Client: The target is S-adenosylmethionine tRNA ribosyltransferase from the Bacteroidota/Chlorobiota group.

Target sequence: MDISSTILSTAAKRGPDKSTCPSEIARMLFPNDWRKHMKAVLDTAIELHRQGKVVITQKGIPVDVDHIKGPVRIKIRE

Starting nanobody, numbered sequentially along the chain: QVQLVESGGGLVQAGGSLRLSCAASGYSLSTYDVGWFRQAPGKEREGVAAMLWPGDLTLYADSVKGRFTISRDKGKNTVYLQMDSLKPEDTATYYCAAWKLGVLSGRRYQWGQGTQVTVSS

Structure prediction before any mutation:
Amino acid sequence: MDISSTILSTAAKRGPDKSTCPSEIARMLFPNDWRKHMKAVLDTAIELHRQGKVVITQKGIPVDVDHIKGPVRIKIRE
Amino acid sequence: QVQLVESGGGLVQAGGSLRLSCAASGYSLSTYDVGWFRQAPGKEREGVAAMLWPGDLTLYADSVKGRFTISRDKGKNTVYLQMDSLKPEDTATYYCAAWKLGVLSGRRYQWGQGTQVTVSS
């Protein structure tokens, strides 16, 4: 199962008013060792953000993805 | 070269309202994400509101949701922030920003000079 496709489908299911997070995606794809995959999931979300497909937020507002500090949410852009 | 100029700041009593404007020159904002950020003395800059392209999806910081409204006038190449029910903790320098996604390089924010908002108790 593809991390990118899982992020996109999960974010789309939540709609523009809700969000998902890297830990939720990691637990879906890698239930036995999800913490090990958190960086891979976050890096994939950042790439999708740069493609304009998702937005990464903290406290409801887009974050500077080059300087992320702390936990984030992922929302579909459309 | 892109230039963003904020205006509309000032001194206002708590409970009052202000409308900030951000005019862009040198290019059209119509295909950019736009937003407002603020920085109070001794604090880090924080995001306040954003309007994402396409579709003009709006996002608000939890601390301002329900009180602030971002909007844009594409014909005037201008972004607005309507600030209602202002509180002393909203006191900050407010910055307009624009950014574009999907480029090879990372996020490149275009920033204005800032406009001061002071809310007295």
């Amino acid at each position: 199962m593809d991390i990118s496709s899982t992020i996109l489908s999960t974010a789309a299911k939540r709609g523009p008013d809700k969000s998902t997070c890297p830990s939720e995606i990691a637990r879906m794809l890698f239930p036995n060792d999800w913490r090990k995959h958190m960086k891979a999931v976050l890096d994939t979300a950042i790439e999708l953000h740069r493609q304009g497909k998702v937005v990464i937020t903290q406290k409801g507002i887009p974050v500077d993805v080059d300087h992320i500090k702390g936990p984030v949410r992922i929302k579909i852009r459309e | 070269q892109v230039q963003l100029v904020e205006s509309g700041g000032g001194l206002v009593q708590a409970g009052g309202s202000l409308r900030l404007s951000c005019a862009a020159s040198g290019y059209s904002l119509s295909t950019y994400d736009v937003g407002w950020f603020r920085q109070a003395p001794g604090k880090e800059r924080e995001g306040v509101a954003a309007m994402l392209w396409p579709g003009d999806l709006t996002l608000y910081a939890d601390s301002v949701k329900g009180r602030f409204t971002i909007s844009r006038d594409k014909g005037k190449n201008t972004v607005y922030l309507q600030m209602d029910s202002l509180k002393p903790e909203d006191t900050a320098t407010y910055y307009c920003a624009a950014w574009k996604l999907g480029v090879l390089s990372g996020r490149r924010y275009q920033w204005g000079q800032g406009t001061q908002v002071t809310v007295s108790s």

Consultant: Every structure and change in binding discussed here is predicted, not measured.

Client: What happens with Leu59Thr in the binder's CDR2, where leucine rests against the target's Val55, Pro62 and Lys75?

Consultant: The predicted effect is negative, so the starting design remains the baseline. The variant cannot be placed reliably on the target. Threonine is shorter and more polar, and probably covers that patch less well.

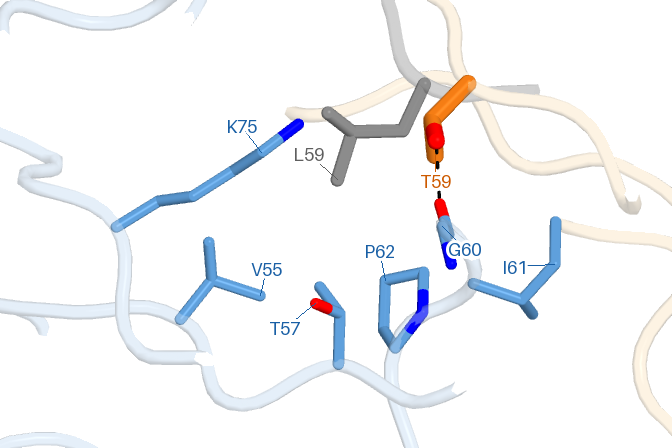
Leu59Thr near target Val55, Pro62 and Lys75, with the old side chain gray, the new one orange and target residues blue. In every panel, a dashed line is a polar contact in that particular model; a bond that most other predictions lack is treated as absent in the text.

Client: And Tyr32Lys in CDR1? That tyrosine has no consistent contact with the target.

Consultant: The predicted effect is strongly positive, and Lys32 joins the baseline. Lysine finds no consistent partner either. Elsewhere, binder Leu59 loses its contact with target Val55, and binder Asp62 loses its backbone hydrogen bond with target Lys59. These changes do not explain the gain.

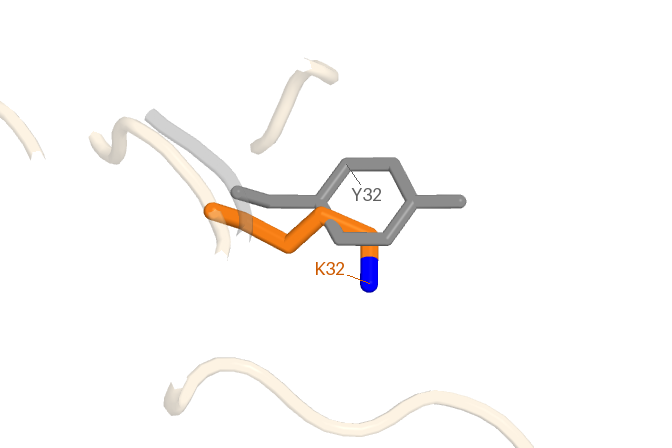
Tyr32Lys, with no target residue near enough to draw.

Client: Trp99 in CDR3 only grazes target Pro62. How does Trp99Met fare?

Consultant: It has a large negative predicted effect and is dropped. No dependable binding geometry emerges. Since tryptophan makes so little direct contact, its bulky ring may instead support the shape of the loop.

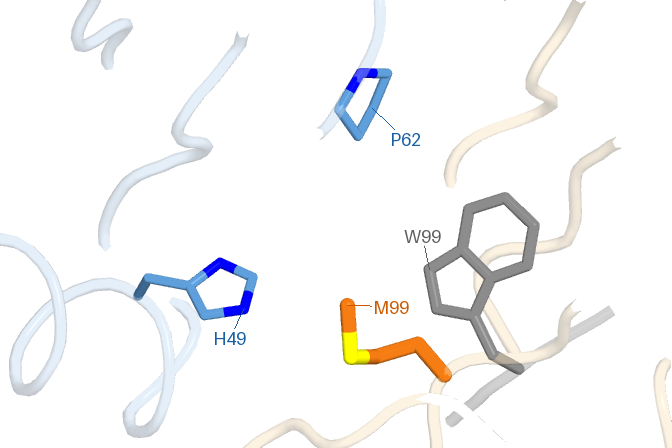
Trp99Met beside target His49 and Pro62.

Client: What about Gly102Lys, where CDR3 brushes target His49 and Arg50?

Consultant: The prediction is strongly negative, so glycine stays. The variant's placement is uncertain. There may be no room for a long side chain, or the loop may need a backbone conformation that glycine adopts most easily.

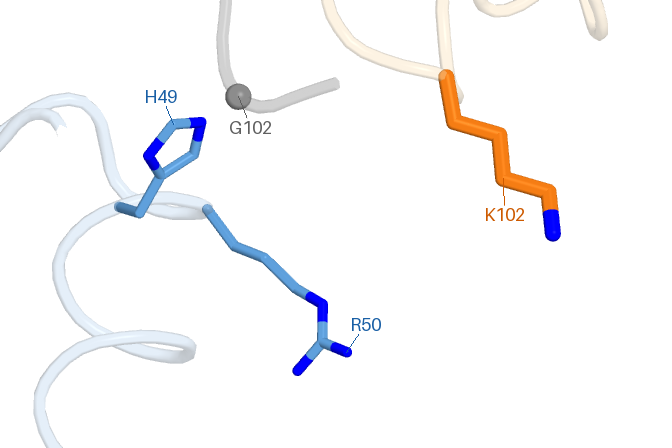
Gly102Lys, overlaid on the earlier design's pose, near target His49 and Arg50.

Client: Arg107 in CDR3 forms a salt bridge with target Asp66. What does Arg107Asn do?

Consultant: Its predicted effect is strongly negative, and the baseline is unchanged. Asparagine makes no lasting target contact, and binder Leu104 loses its packing against target His49, Arg50 and Val65. The long, positively charged side chain may help seat this whole stretch of loop.

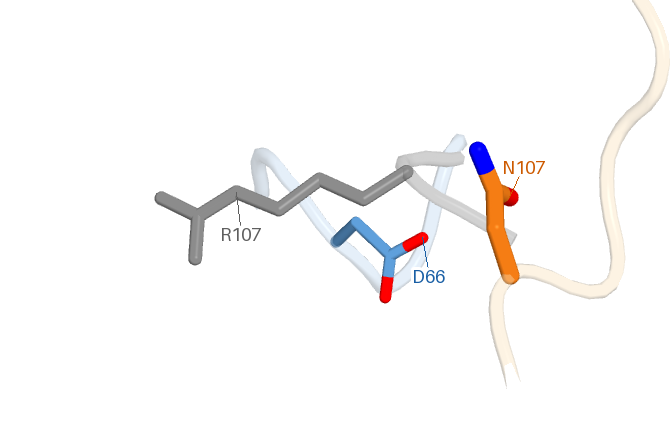
Arg107Asn and target Asp66, with the old binder overlaid on the new pose.

Client: Back at binder Gly102, with its faint contact to target His49 and Arg50, how does Gly102Glu compare?

Consultant: It too is strongly negative in the prediction and is discarded. Again there is no reliable pose. With both charges disfavored, crowding or backbone shape is a likelier cause than electrostatics.

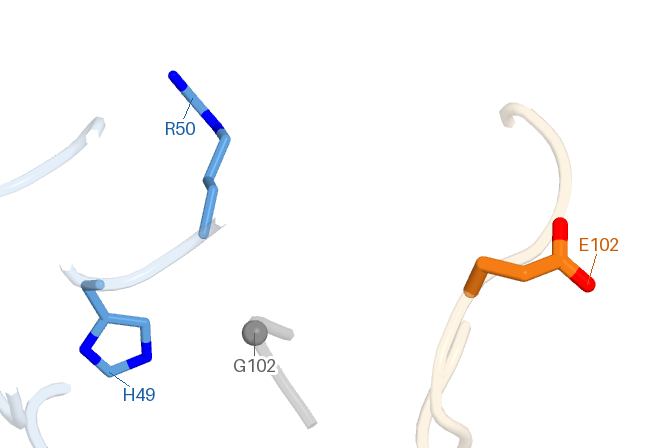
Gly102Glu, overlaid on the earlier design's pose, near target His49 and Arg50.

Client: And Asp33Trp in CDR1? The aspartate has a salt bridge to target Arg77.

Consultant: A large negative effect is predicted, so Asp33 is retained. The model settles on no clear arrangement. Tryptophan cannot supply the charge pairing, and its bulk may also crowd the site.

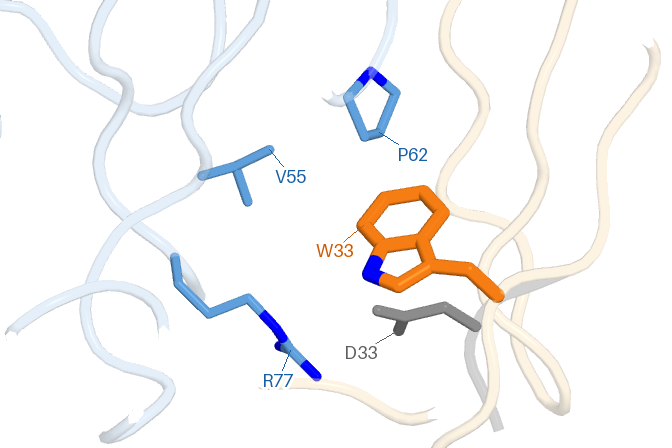
Asp33Trp with target Val55, Pro62 and Arg77.

Client: Leu101 in CDR3 lies against target Gly52 and Arg77. What comes of Leu101Lys?

Consultant: The predicted effect is positive, and Lys101 is carried forward alongside Lys32. It packs against the same residues, presumably through the hydrocarbon part of its side chain. Its charged tip may suit the surrounding water better, but the contacts alone do not account for the improvement.

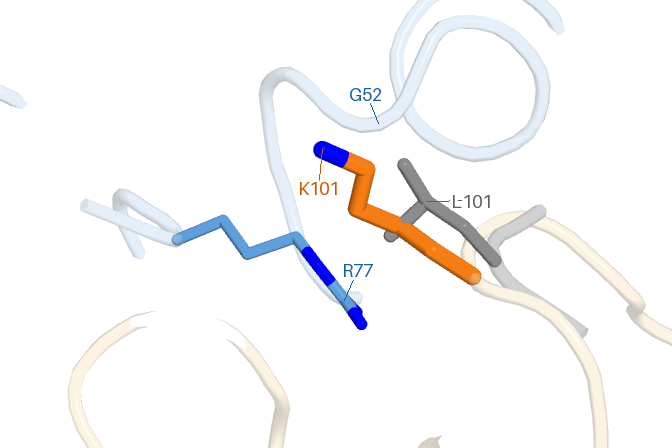
Leu101Lys beside target Gly52 and Arg77.

Client: How about Gly106Arg? This CDR3 glycine hydrogen-bonds through its backbone to target Asp64.

Consultant: The prediction is positive, which adds Arg106 to the baseline. Arginine keeps that bond, packs against Asp64 and gains a hydrogen bond to the backbone of target Pro62. The benefit probably comes from a long side chain reaching new partners while the existing backbone interaction survives. Its charge may also suit the acidic neighbor.

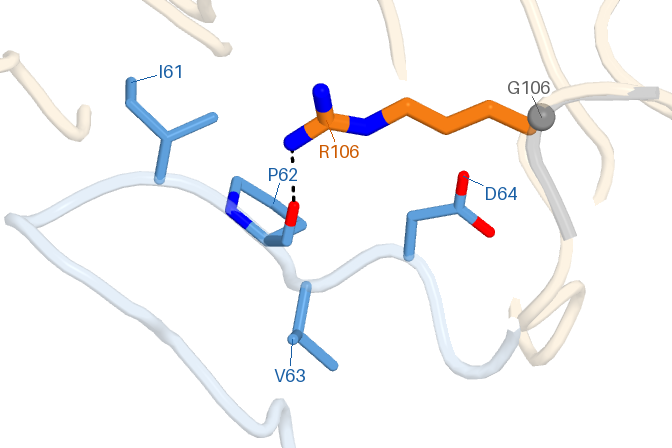
Gly106Arg with target Ile61, Pro62, Val63 and Asp64.

Client: Tyr109 in CDR3 skims target Pro62 and Val63. What happens with Tyr109Trp?

Consultant: The predicted effect is negative, and tyrosine stays. Tryptophan holds no consistent contact, although binder Phe37 now packs against target Ile61. The larger ring may shift the fit unfavorably despite that added contact.

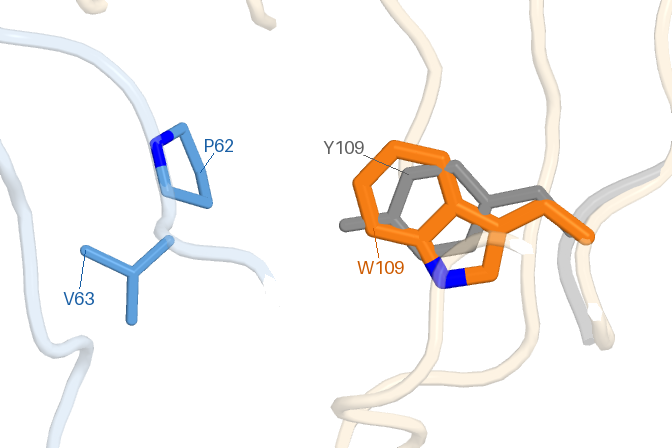
Tyr109Trp near target Pro62 and Val63.

Client: And Gly55Ser in CDR2, where glycine just reaches target Glu78?

Consultant: The predicted effect is neutral, so the mutation is not adopted. Serine lightly touches target Arg77 instead. This position seems peripheral enough to accept a small side chain without profiting from it.

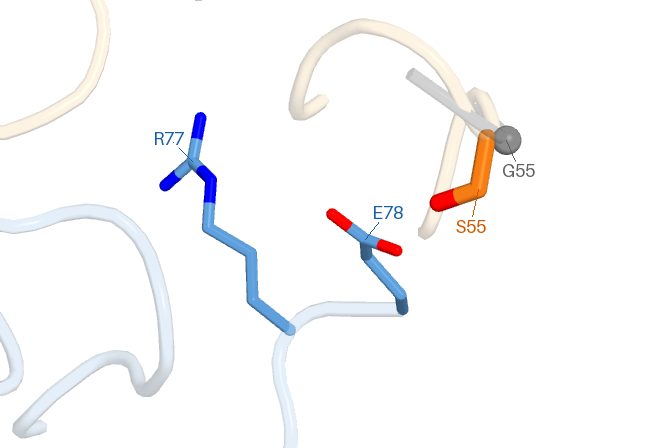
Gly55Ser near target Arg77 and Glu78.

Client: Leu52 in CDR2 sits against target Val55 and Arg77. How does Leu52Ser do?

Consultant: It comes out negative in the prediction, leaving leucine in place. Serine loses Val55 and only grazes Arg77. A small polar group probably cannot replace leucine's nonpolar contact with the valine and the arginine's hydrocarbon stem.

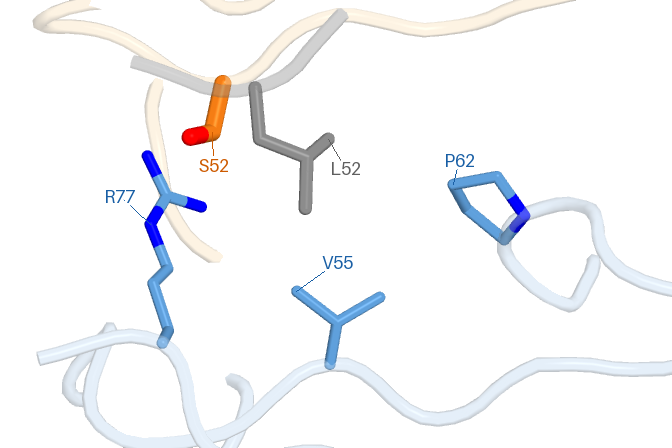
Leu52Ser with target Val55, Pro62 and Arg77.

Client: What about Leu59Asn? In the current baseline, this CDR2 leucine contacts target Pro62 and Lys75.

Consultant: A negative effect is predicted, and the baseline holds. Asparagine hydrogen-bonds to Lys75, but the leucine's packing is gone, and binder Leu52 no longer packs against target Arg77. Together with the threonine variant, this suggests that nonpolar coverage is worth more here than a polar contact.

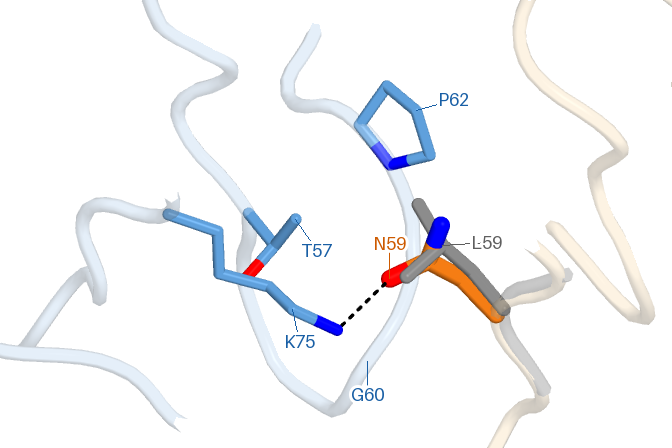
Leu59Asn with target Thr57, Gly60, Pro62 and Lys75.

Client: Binder Arg107 now has only a marginal contact with target Asp66. What does Arg107Lys change?

Consultant: Predicted binding is essentially unchanged, so arginine remains. Lysine touches Asp66 just as lightly. Its tolerance, unlike asparagine's, suggests that length and positive charge matter more than a particular salt bridge, though the two variants come from different baselines.

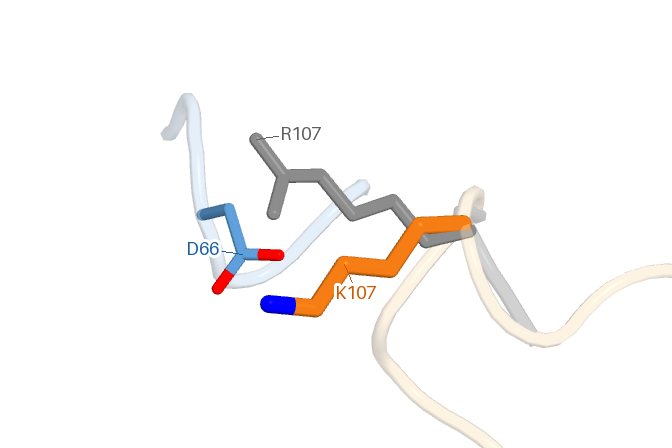
Arg107Lys beside target Asp66.

Client: Leu57 in CDR2 leans on target Pro16. How does Leu57Gly fare?

Consultant: The prediction is neutral, and leucine is kept. Glycine gives up Pro16 and merely brushes target Glu78, while binder Leu52 loses its packing against target Arg77. The Pro16 contact therefore looks dispensable, and losing that Arg77 contact need not be costly in itself.

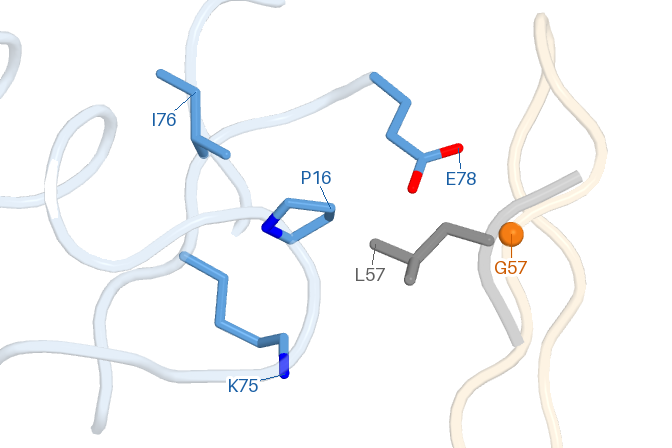
Leu57Gly with target Pro16, Lys75, Ile76 and Glu78.

Client: And Ser105Val in CDR3, where serine hydrogen-bonds to target Asp66?

Consultant: No appreciable effect is predicted, so serine stays. Valine packs against Asp66 instead, which may roughly compensate for the lost hydrogen bond.

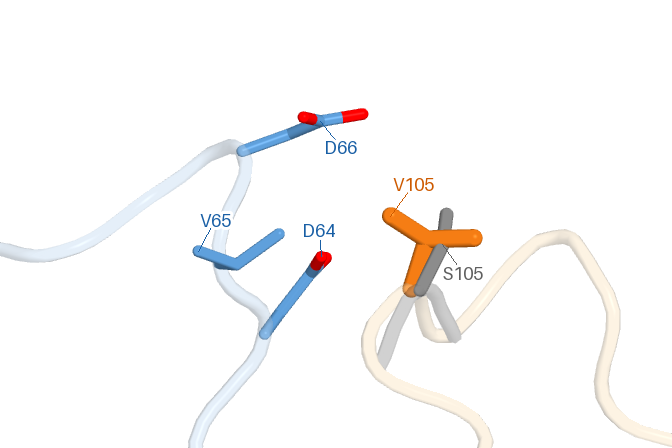
Ser105Val with target Asp64, Val65 and Asp66.

Client: Which design is best overall?

Consultant: The one carrying Tyr32Lys, Leu101Lys and Gly106Arg. Relative to the start, the predicted effect is strongly positive, and the interface is modelled with confidence.

Final sequence: QVQLVESGGGLVQAGGSLRLSCAASGYSLSTKDVGWFRQAPGKEREGVAAMLWPGDLTLYADSVKGRFTISRDKGKNTVYLQMDSLKPEDTATYYCAAWKKGVLSRRRYQWGQGTQVTVSS

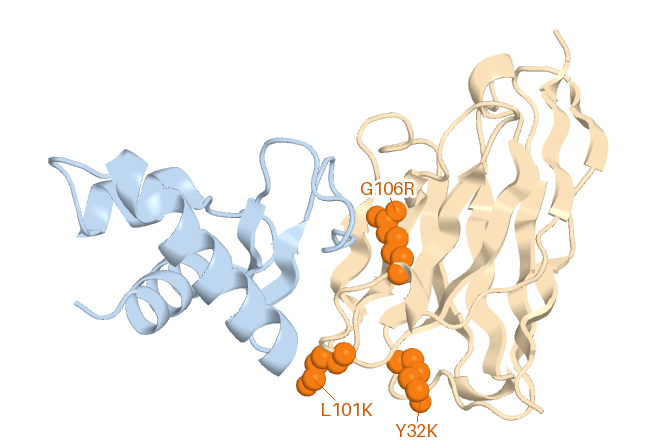
The whole final complex, with the target pale blue, the binder pale orange and the side chains changed by Tyr32Lys, Leu101Lys and Gly106Arg as orange spheres.

Client: So what does this target want from a binder?

Consultant: Around target Arg77, the predictions favor an acidic partner at binder position 33, accompanied by a backbone hydrogen bond from binder Trp53 and packing from position 101, where lysine is preferred to leucine. They also favor nonpolar side chains at binder positions 52 and 59, covering target Val55, Pro62 and Lys75 as well as Arg77.

CDR3 supplies much of the remaining modelled interface. Its Val103 backbone bonds to target His49, and its Leu104 packs against target His49, Arg50 and Val65, though neither position is varied. The same caveat applies to the salt bridge between framework Glu44 and target Lys69. Near target Asp64 and Asp66, the predictions favor arginine at binder position 106 and arginine or lysine at 107.

In the binder, they also favor Lys32, Trp99, Gly102 and Tyr109 despite little or no direct contact, while positions 55, 57 and 105 tolerate the mutations tried. They disfavor small polar residues at 52 or 59, long charged ones at 102, asparagine at 107, and a bulky aromatic in place of the acid at 33.